Mutating an antibody Fv against a Paraburkholderia S24 family peptidase

The target is an S24 family peptidase from Paraburkholderia, possibly a single domain of it: MTERYLSFPMPNNDMRPRIKAGEAVIYDTQGGAEPGDDVVIELVDGGFIVRELIARTDDGFRLKSYAPSAVGALPTARVAAVYPVVARARPAFMKEIEANQGVQS

The starting Fv, with its heavy chain (HC) and light chain (LC) each numbered sequentially, is: VH: EVQLVESGGGLVQPGGSLRLSCAASGFTISTAGIHWVRQAPGKGLEWVASILVRPGKTYYADSVKGRFTISADTSKNTAYLQMNSLRAEDTAVYYCARALPNYSKEGVGMAYWGQGTLVTVSS VL: DIQMTQSPSSLSASVGDRVTITCRASQSIDDALAWYQQKPGKAPKLLIYSADELDSGVPSRFSGSRSGTDFTLTISSLQPEDFATYYCQQNYEAPFTFGQGTKVEIK

Co-folded model of the target and the binder:
Amino acid sequence: MTERYLSFPMPNNDMRPRIKAGEAVIYDTQGGAEPGDDVVIELVDGGFIVRELIARTDDGFRLKSYAPSAVGALPTARVAAVYPVVARARPAFMKEIEANQGVQS
Amino acid sequence: EVQLVESGGGLVQPGGSLRLSCAASGFTISTAGIHWVRQAPGKGLEWVASILVRPGKTYYADSVKGRFTISADTSKNTAYLQMNSLRAEDTAVYYCARALPNYSKEGVGMAYWGQGTLVTVSS
Amino acid sequence: DIQMTQSPSSLSASVGDRVTITCRASQSIDDALAWYQQKPGKAPKLLIYSADELDSGVPSRFSGSRSGTDFTLTISSLQPEDFATYYCQQNYEAPFTFGQGTKVEIK
Repeated sequence: MTERYLSFPMPNNDMRPRIKAGEAVIYDTQGGAEPGDDVVIELVDGGFIVRELIARTDDGFRLKSYAPSAVGALPTARVAAVYPVVARARPAFMKEIEANQGVQS
Repeated sequence: EVQLVESGGGLVQPGGSLRLSCAASGFTISTAGIHWVRQAPGKGLEWVASILVRPGKTYYADSVKGRFTISADTSKNTAYLQMNSLRAEDTAVYYCARALPNYSKEGVGMAYWGQGTLVTVSS
Repeated sequence: DIQMTQSPSSLSASVGDRVTITCRASQSIDDALAWYQQKPGKAPKLLIYSADELDSGVPSRFSGSRSGTDFTLTISSLQPEDFATYYCQQNYEAPFTFGQGTKVEIK
């Protein structure tokens, strides 16, 4: 992975069946997210969550999970960044890509 | 193993300046959140400043806003706290800390802490 | 700003006692609450994050819970190494405020 595109293993099934626990979530740290994208959200405390971006609102973001299926709001004050998910991948594929690039965690 | 080592503390007169360093090892700060927390002698913990290095976002306590600047140098894997216009009430042990590298839940805690560096602001 | 009101400010307890410490947030912070232990001359140590998640290596006698804006740290059977000062911190939004601390002393 380049510095622009980063990945982490999906930690839970909140986005199942779209993204399953253990699959690599690949996101674009320089890209703009649009409604309908799956997104990685960097929280102001340095934590991360994965949701579908439904809308940007005047005071935050409307976000969707899938297991359970729910739409919630996240205030602007909690969000440091929103990155579009550009791909999901099997862990074996990510190992192959990392080995070819010499990238370490 | 993750380690954070603070340095740069010392004695300084009111109105003076000091720069604290937080040297990180065992992780790359380019994707991290780094926080400064201080503790005045015999007092509780007070959050001072945070930087989320990737998005370049910085946050400050009202008590230090305009006087302190948090920054990071990814080539040295080090965060900094530049402290200007120091006051007696800034006297404290200053810790740097890193949030838990865990994507499971909102509201991660500060899992890794340095040993602290003492700043004394006195005439 | 979100204020964290921690109580009690101190308590005395014996080894084996059940100890409960509370924090109240001045507004909703969801589960964005951490608990720390600090011994004299040492950096704080994370015990619990996200209100009820034990950090790695923390003994199971520690637990956290939430009811609305009220958060509780419980030590089910106090051990000699648990005499320390405990802090809560909200990490919902900046400024990431701490509670005032609770000192747990040997009776």

All structures and binding outcomes here are computer predictions, not measurements.

Step 1 combines HC Y103R with LC N91S, and the pair is predicted to be helpful. In CDR-L3, LC Asn91 only rests against target Asp45, whereas the smaller serine hydrogen bonds to it. In CDR-H3, the arginine gives up most of the tyrosine's contact with target Phe8, Pro11 and Phe48, but HC Asn102 now reaches Phe8 and HC Ser104 pairs its backbone with that of Phe48. The new hydrogen bonds may outweigh the lost packing. This design becomes the parent.

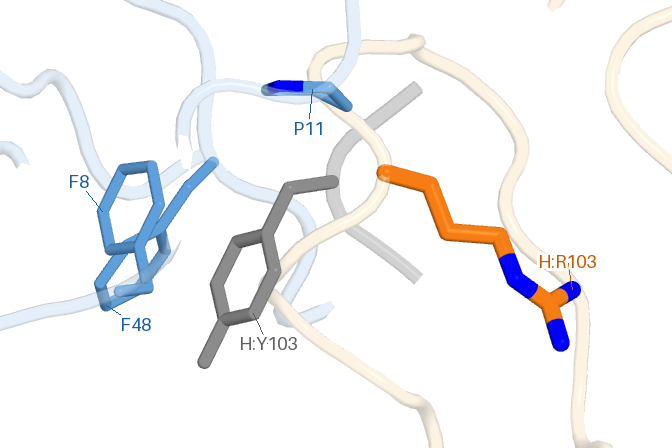
HC Y103R beside target Phe8, Pro11 and Phe48, with the old side chain gray, the new one orange and the target blue. These views use one predicted model apiece and draw its polar contacts as dashes; only those that persist from model to model count as bonds in the text.

Step 2 tries HC P101V and LC Y92L, and the modelled interaction gets weaker. The valine finds target Phe48, where the proline has no steady contact. The leucine still touches target Arg78 but lacks the hydrogen bond that the backbone of LC Tyr92 makes to it, a possible source of the loss. Neither mutation is kept.

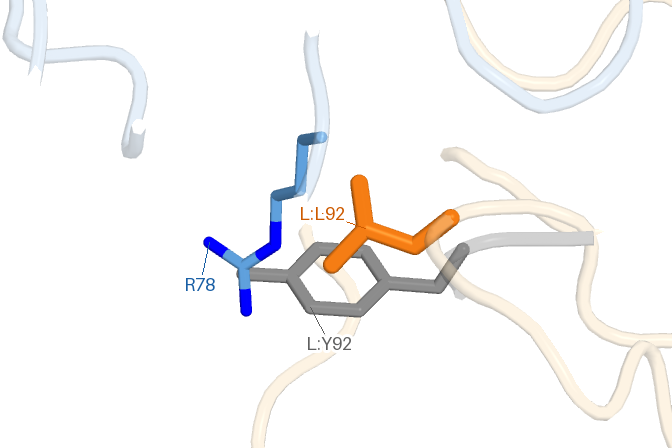
LC Y92L next to target Arg78.

In step 3, HC P55A with HC S104D is predicted to bind more tightly. At HC 55, in CDR-H2, contact shifts from target Glu42 to Ala80. The aspartate keeps the serine's contacts with target Pro11 and Phe48, and adds hydrogen bonds to Asn12 and the Val50 backbone, plus a salt bridge with Arg51. These polar partners seem to suit a carboxylate despite target Asp14 nearby. Both mutations enter the parent.

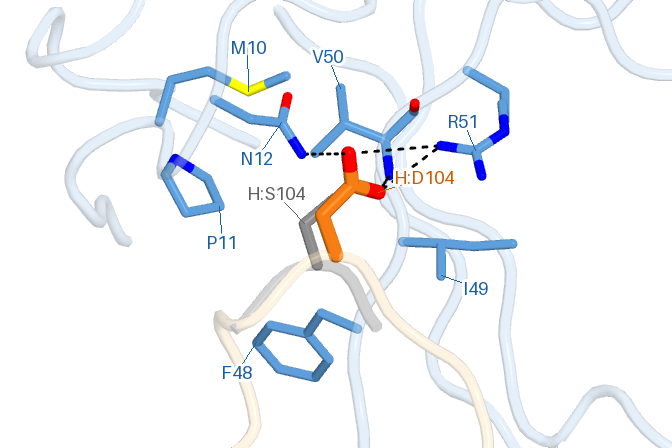
HC S104D among target Pro11, Asn12, Phe48, Val50 and Arg51.

Step 4 introduces HC N102S and LC Y92W, which together are predicted to be harmful. Both new residues keep the old contacts, with target Phe8 and Arg78 respectively. Elsewhere, however, LC Asp30 loses its salt bridge with Arg78, and CDR-H2 loses contact with target Gly46 and Ala80. The bulkier tryptophan may disturb the fit around Arg78, though the serine could also contribute. The parent stays.

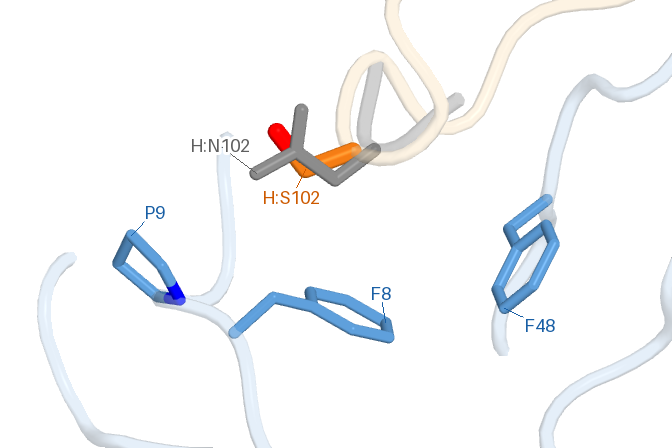
HC N102S near target Phe8, Pro9 and Phe48.

With HC L52S, HC R54E and LC S91N in step 5, the modelled interaction gets much weaker. The serine at HC 52 hydrogen bonds to target Glu42 but abandons the leucine's packing against Val44 and Gly46. The glutamate trades the arginine's hydrogen bond to the target Glu3 backbone for one to Tyr27, and brings a negative charge close to Glu42. LC Asn91 forfeits the bond to target Asp45. New hydrogen bonds apparently cannot offset these costs, and the set is dropped.

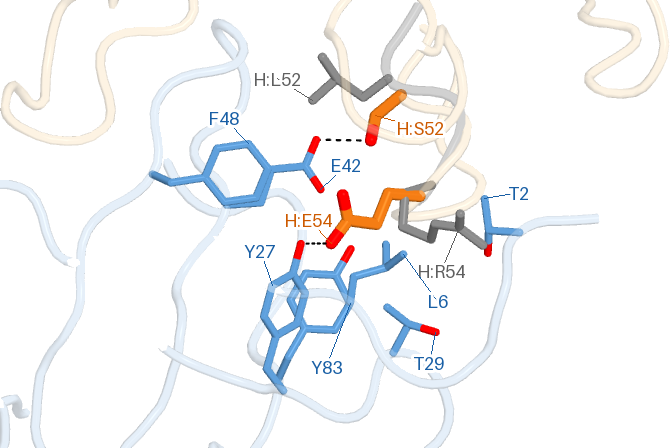
HC R54E and HC L52S with target Tyr27, Thr29, Glu42, Phe48 and Tyr83.

Step 6 pairs LC S91A with LC E93D and is predicted to be harmless, with no clear gain either. Alanine stays against target Asp45 without hydrogen bonding to it, while either acid at LC 93 merely grazes target Val44. This suggests that a small side chain at LC 91 matters more than the hydroxyl itself. The parent is unchanged.

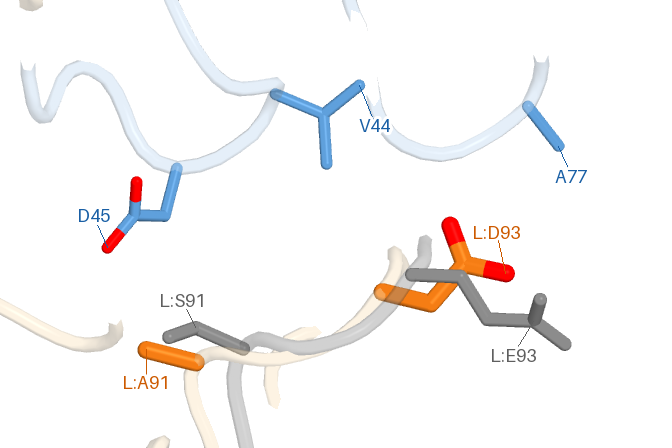
LC S91A and LC E93D near target Val44, Asp45 and Ala77.

Step 7, carrying HC P101L, HC E106P and LC S91N, is predicted to bind more weakly. In the current parent, HC Pro101 touches target Phe48 and shares a backbone hydrogen bond with it; leucine does neither. Proline at HC 106 exchanges a salt bridge with target Arg78 for nonpolar contact with Leu43 and Ile49, and LC Asn91 again fails to hydrogen bond to target Asp45. Any of these losses could matter, and none of the mutations is retained.

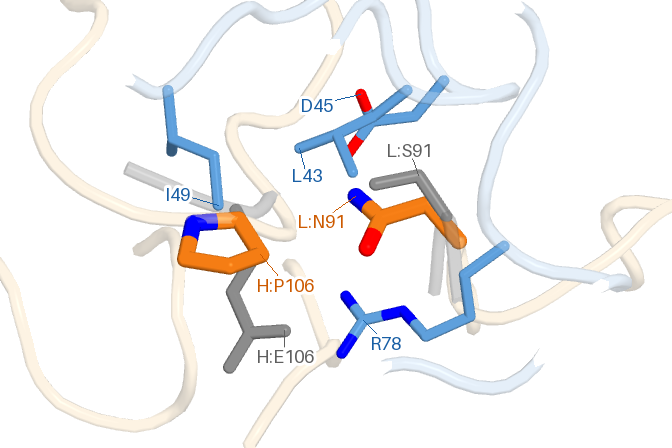
HC E106P and LC S91N with target Leu43, Asp45, Ile49 and Arg78.

The mutations of step 8, HC H35N and HC K105I, are predicted to be harmful. HC His35, in CDR-H1, hydrogen bonds to the backbone of target Asp45, which the shorter asparagine seems unable to reach. Isoleucine, like the lysine before it, only brushes the target around Ile49, so its hydrophobicity appears to buy little. HC Pro101 also loses its hold on target Phe48. The parent carries on.

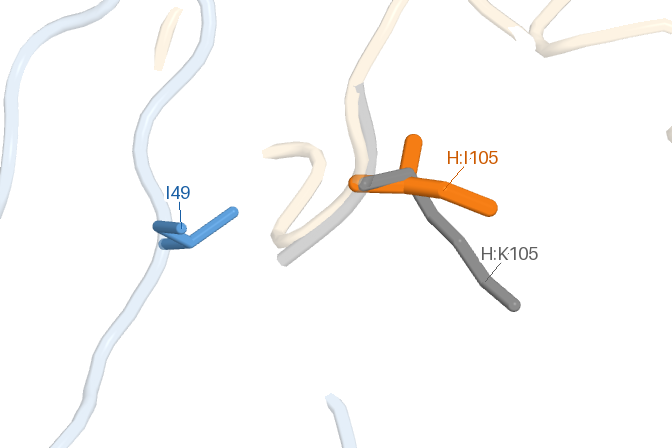
HC K105I beside target Ile49.

Step 9 applies HC A55N, HC N102H and HC R103Y, and the design is predicted to bind far more weakly. The asparagine swaps contact with target Ala80 for hydrogen bonds to Glu42 and Tyr83. The histidine leaves target Phe8 for a backbone bond with Phe48, and the tyrosine lies against both rings. These contacts do not explain so large a drop, although HC Arg54 loses target Glu3 and Thr29, hinting that CDR-H2 is displaced. The set is discarded.

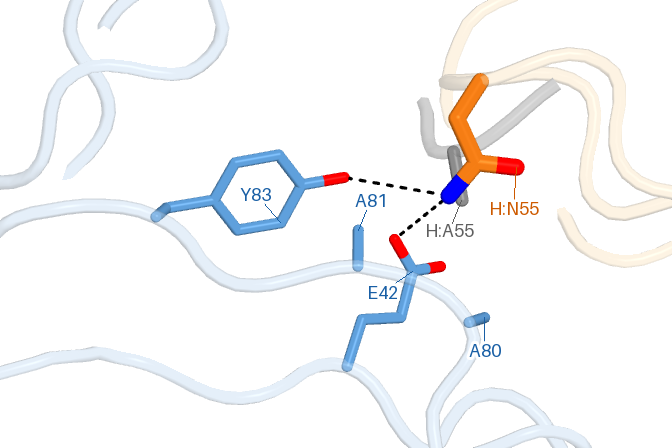
HC A55N among target Glu42, Ala80, Ala81 and Tyr83.

In step 10, HC N102W, HC D104S and LC F96Y make the modelled interaction much weaker. The tryptophan spreads from target Phe8 across Pro11, Tyr27, Val40 and Phe48, and either ring at LC 96 contacts target Val44. The serine hydrogen bonds to target Asn12 and Asp14, but lacks the aspartate's salt bridge with Arg51 and its backbone pairing with Phe48. Extra aromatic contact may not make up for that anchor. The parent is kept.

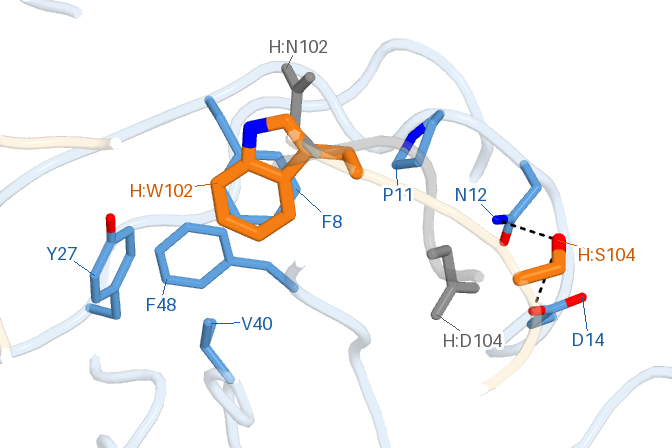
HC D104S and HC N102W with target Phe8, Pro11, Asn12, Asp14, Tyr27, Val40 and Phe48.

Step 11 combines HC A55G with HC D104S and is predicted to be very harmful. Glycine loses the alanine's contact with target Ala80. The serine retains only target Pro11, with none of the aspartate's polar bonds. Seeing this mutation in another large drop points toward HC Asp104 being important, although glycine could also loosen CDR-H2. Both mutations are left behind.

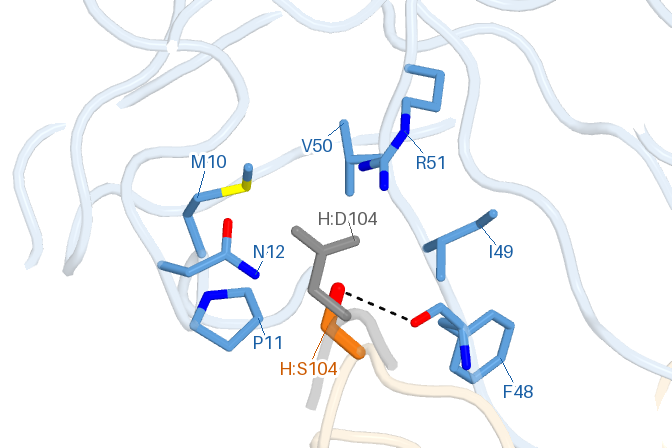
HC D104S near target Pro11, Asn12, Phe48, Val50 and Arg51.

Step 12 brings HC T31S, HC P101I and HC R103Y, and the modelled interaction gets stronger. HC 31 makes only glancing contact before and after, and the isoleucine lies against target Phe48 without the proline's backbone bond. Where arginine only skims the surface, HC Tyr103 covers target Phe8, Pro11, Tyr27, Val40 and Phe48 and hydrogen bonds to Tyr27. A ring with a polar tip suits this largely hydrophobic patch. Tyrosine covers less of it in the starting design and in step 9, so its fit probably depends on its neighbors. This is the new parent.

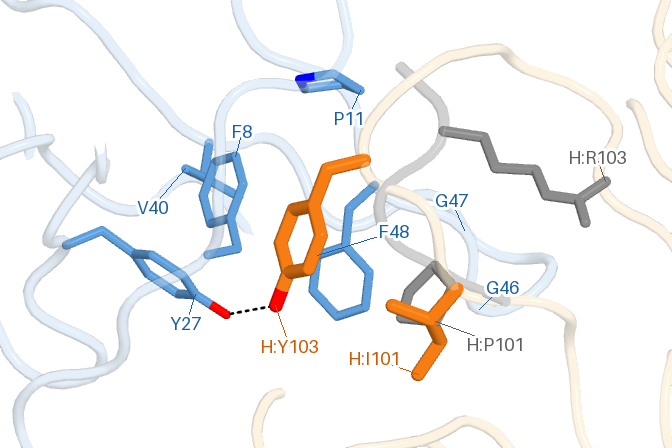
HC R103Y and HC P101I against target Phe8, Pro11, Tyr27, Val40 and Phe48.

For step 13, HC G33P with HC L52E, the design is predicted to bind more weakly. The proline presses on target Gly46, which glycine hardly reaches, while nearby HC His35 loses target Asp45. The glutamate replaces the leucine's packing against target Glu42 and Val44 with a like charge beside Glu42. Repulsion and crowding are both plausible causes, and the parent stands.

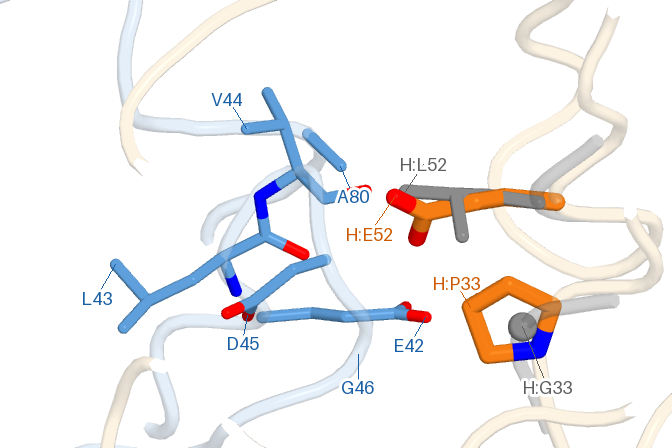
HC L52E and HC G33P near target Glu42, Val44, Asp45 and Gly46.

Step 14 tests HC Y103F, HC D104G and LC S91Q, a combination predicted to be very harmful. Phenylalanine keeps target Phe8, Pro11 and Phe48 but loses Val40 and Tyr27, having no hydroxyl to offer the latter. Glycine preserves the backbone pairing with Phe48 but not the aspartate's contacts with Pro11 and Asn12. The larger glutamine makes no hydrogen bond to target Asp45, and HC His35 loses its own. The damage is probably shared, and nothing is carried forward.

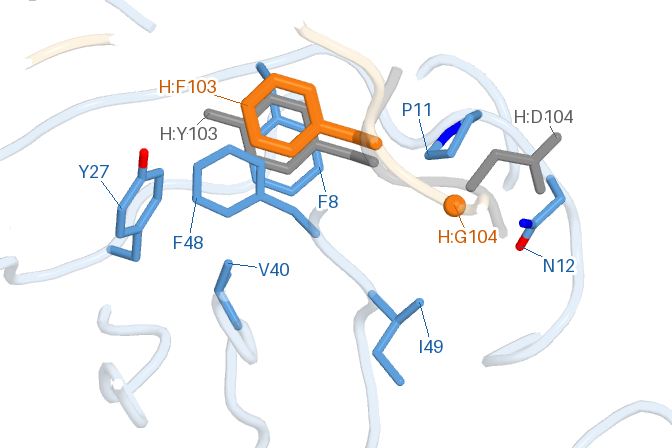
HC Y103F and HC D104G with target Phe8, Pro11, Asn12, Tyr27, Val40 and Phe48.

In step 15, HC L52G and HC Y103N leave the modelled interaction far weaker. Glycine loses target Val44 and scarcely meets Glu42, while asparagine only skirts the patch that the tyrosine covers. New hydrogen bonds from the CDR-H2 backbone to Glu42 apparently do not compensate for removing large side chains from both sites. The parent is retained.

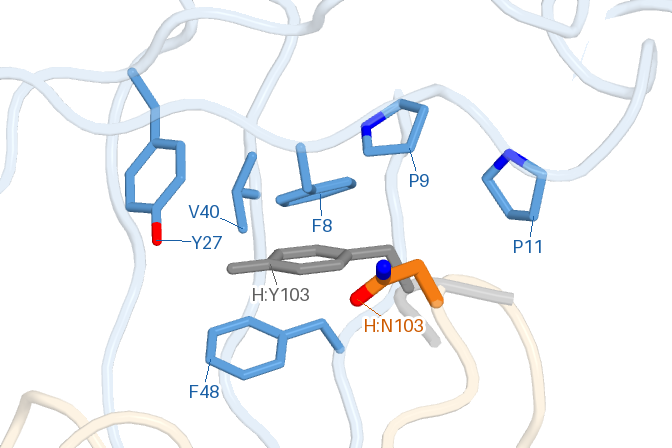
HC Y103N beside target Phe8, Pro11, Tyr27, Val40 and Phe48.

The best design is the one from step 12, which is predicted to bind far more tightly than the start and has a confidently modelled interface. It carries HC T31S, P55A, P101I and S104D and LC N91S, with HC 103 back at tyrosine: VH: EVQLVESGGGLVQPGGSLRLSCAASGFTISSAGIHWVRQAPGKGLEWVASILVRAGKTYYADSVKGRFTISADTSKNTAYLQMNSLRAEDTAVYYCARALINYDKEGVGMAYWGQGTLVTVSS VL: DIQMTQSPSSLSASVGDRVTITCRASQSIDDALAWYQQKPGKAPKLLIYSADELDSGVPSRFSGSRSGTDFTLTISSLQPEDFATYYCQQSYEAPFTFGQGTKVEIK

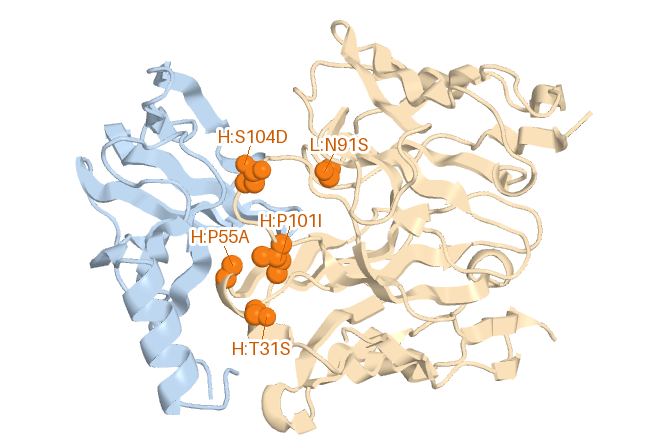
The final complex, with the target pale blue, the binder pale orange and side chains that differ from the start as orange spheres.

Since mutations always come in groups, preferences at single positions remain inferences. The predictions favor covering the target's hydrophobic patch around Phe8 and Phe48 with HC Tyr103, hydrogen bonded to Tyr27 and supported by HC Ile101. Beside it they favor HC Asp104, which bonds to target Asn12 and the Phe48 backbone, although its earlier salt bridge with Arg51 is not seen in the final model. Every design that gives up this aspartate is predicted to bind far more weakly.

Around target Val44 and Asp45, the predictions favor nonpolar packing from HC Leu52, a backbone-directed hydrogen bond from HC His35, and a small residue, serine or alanine, at LC 91. Target Arg78 is best served by keeping the acids HC Glu106 and LC Asp30 together with LC Tyr92. The predictions argue against acids near target Glu42, larger amides at LC 91, and trading a well-fitted hydrophobic side chain for a small or polar one merely to gain a hydrogen bond.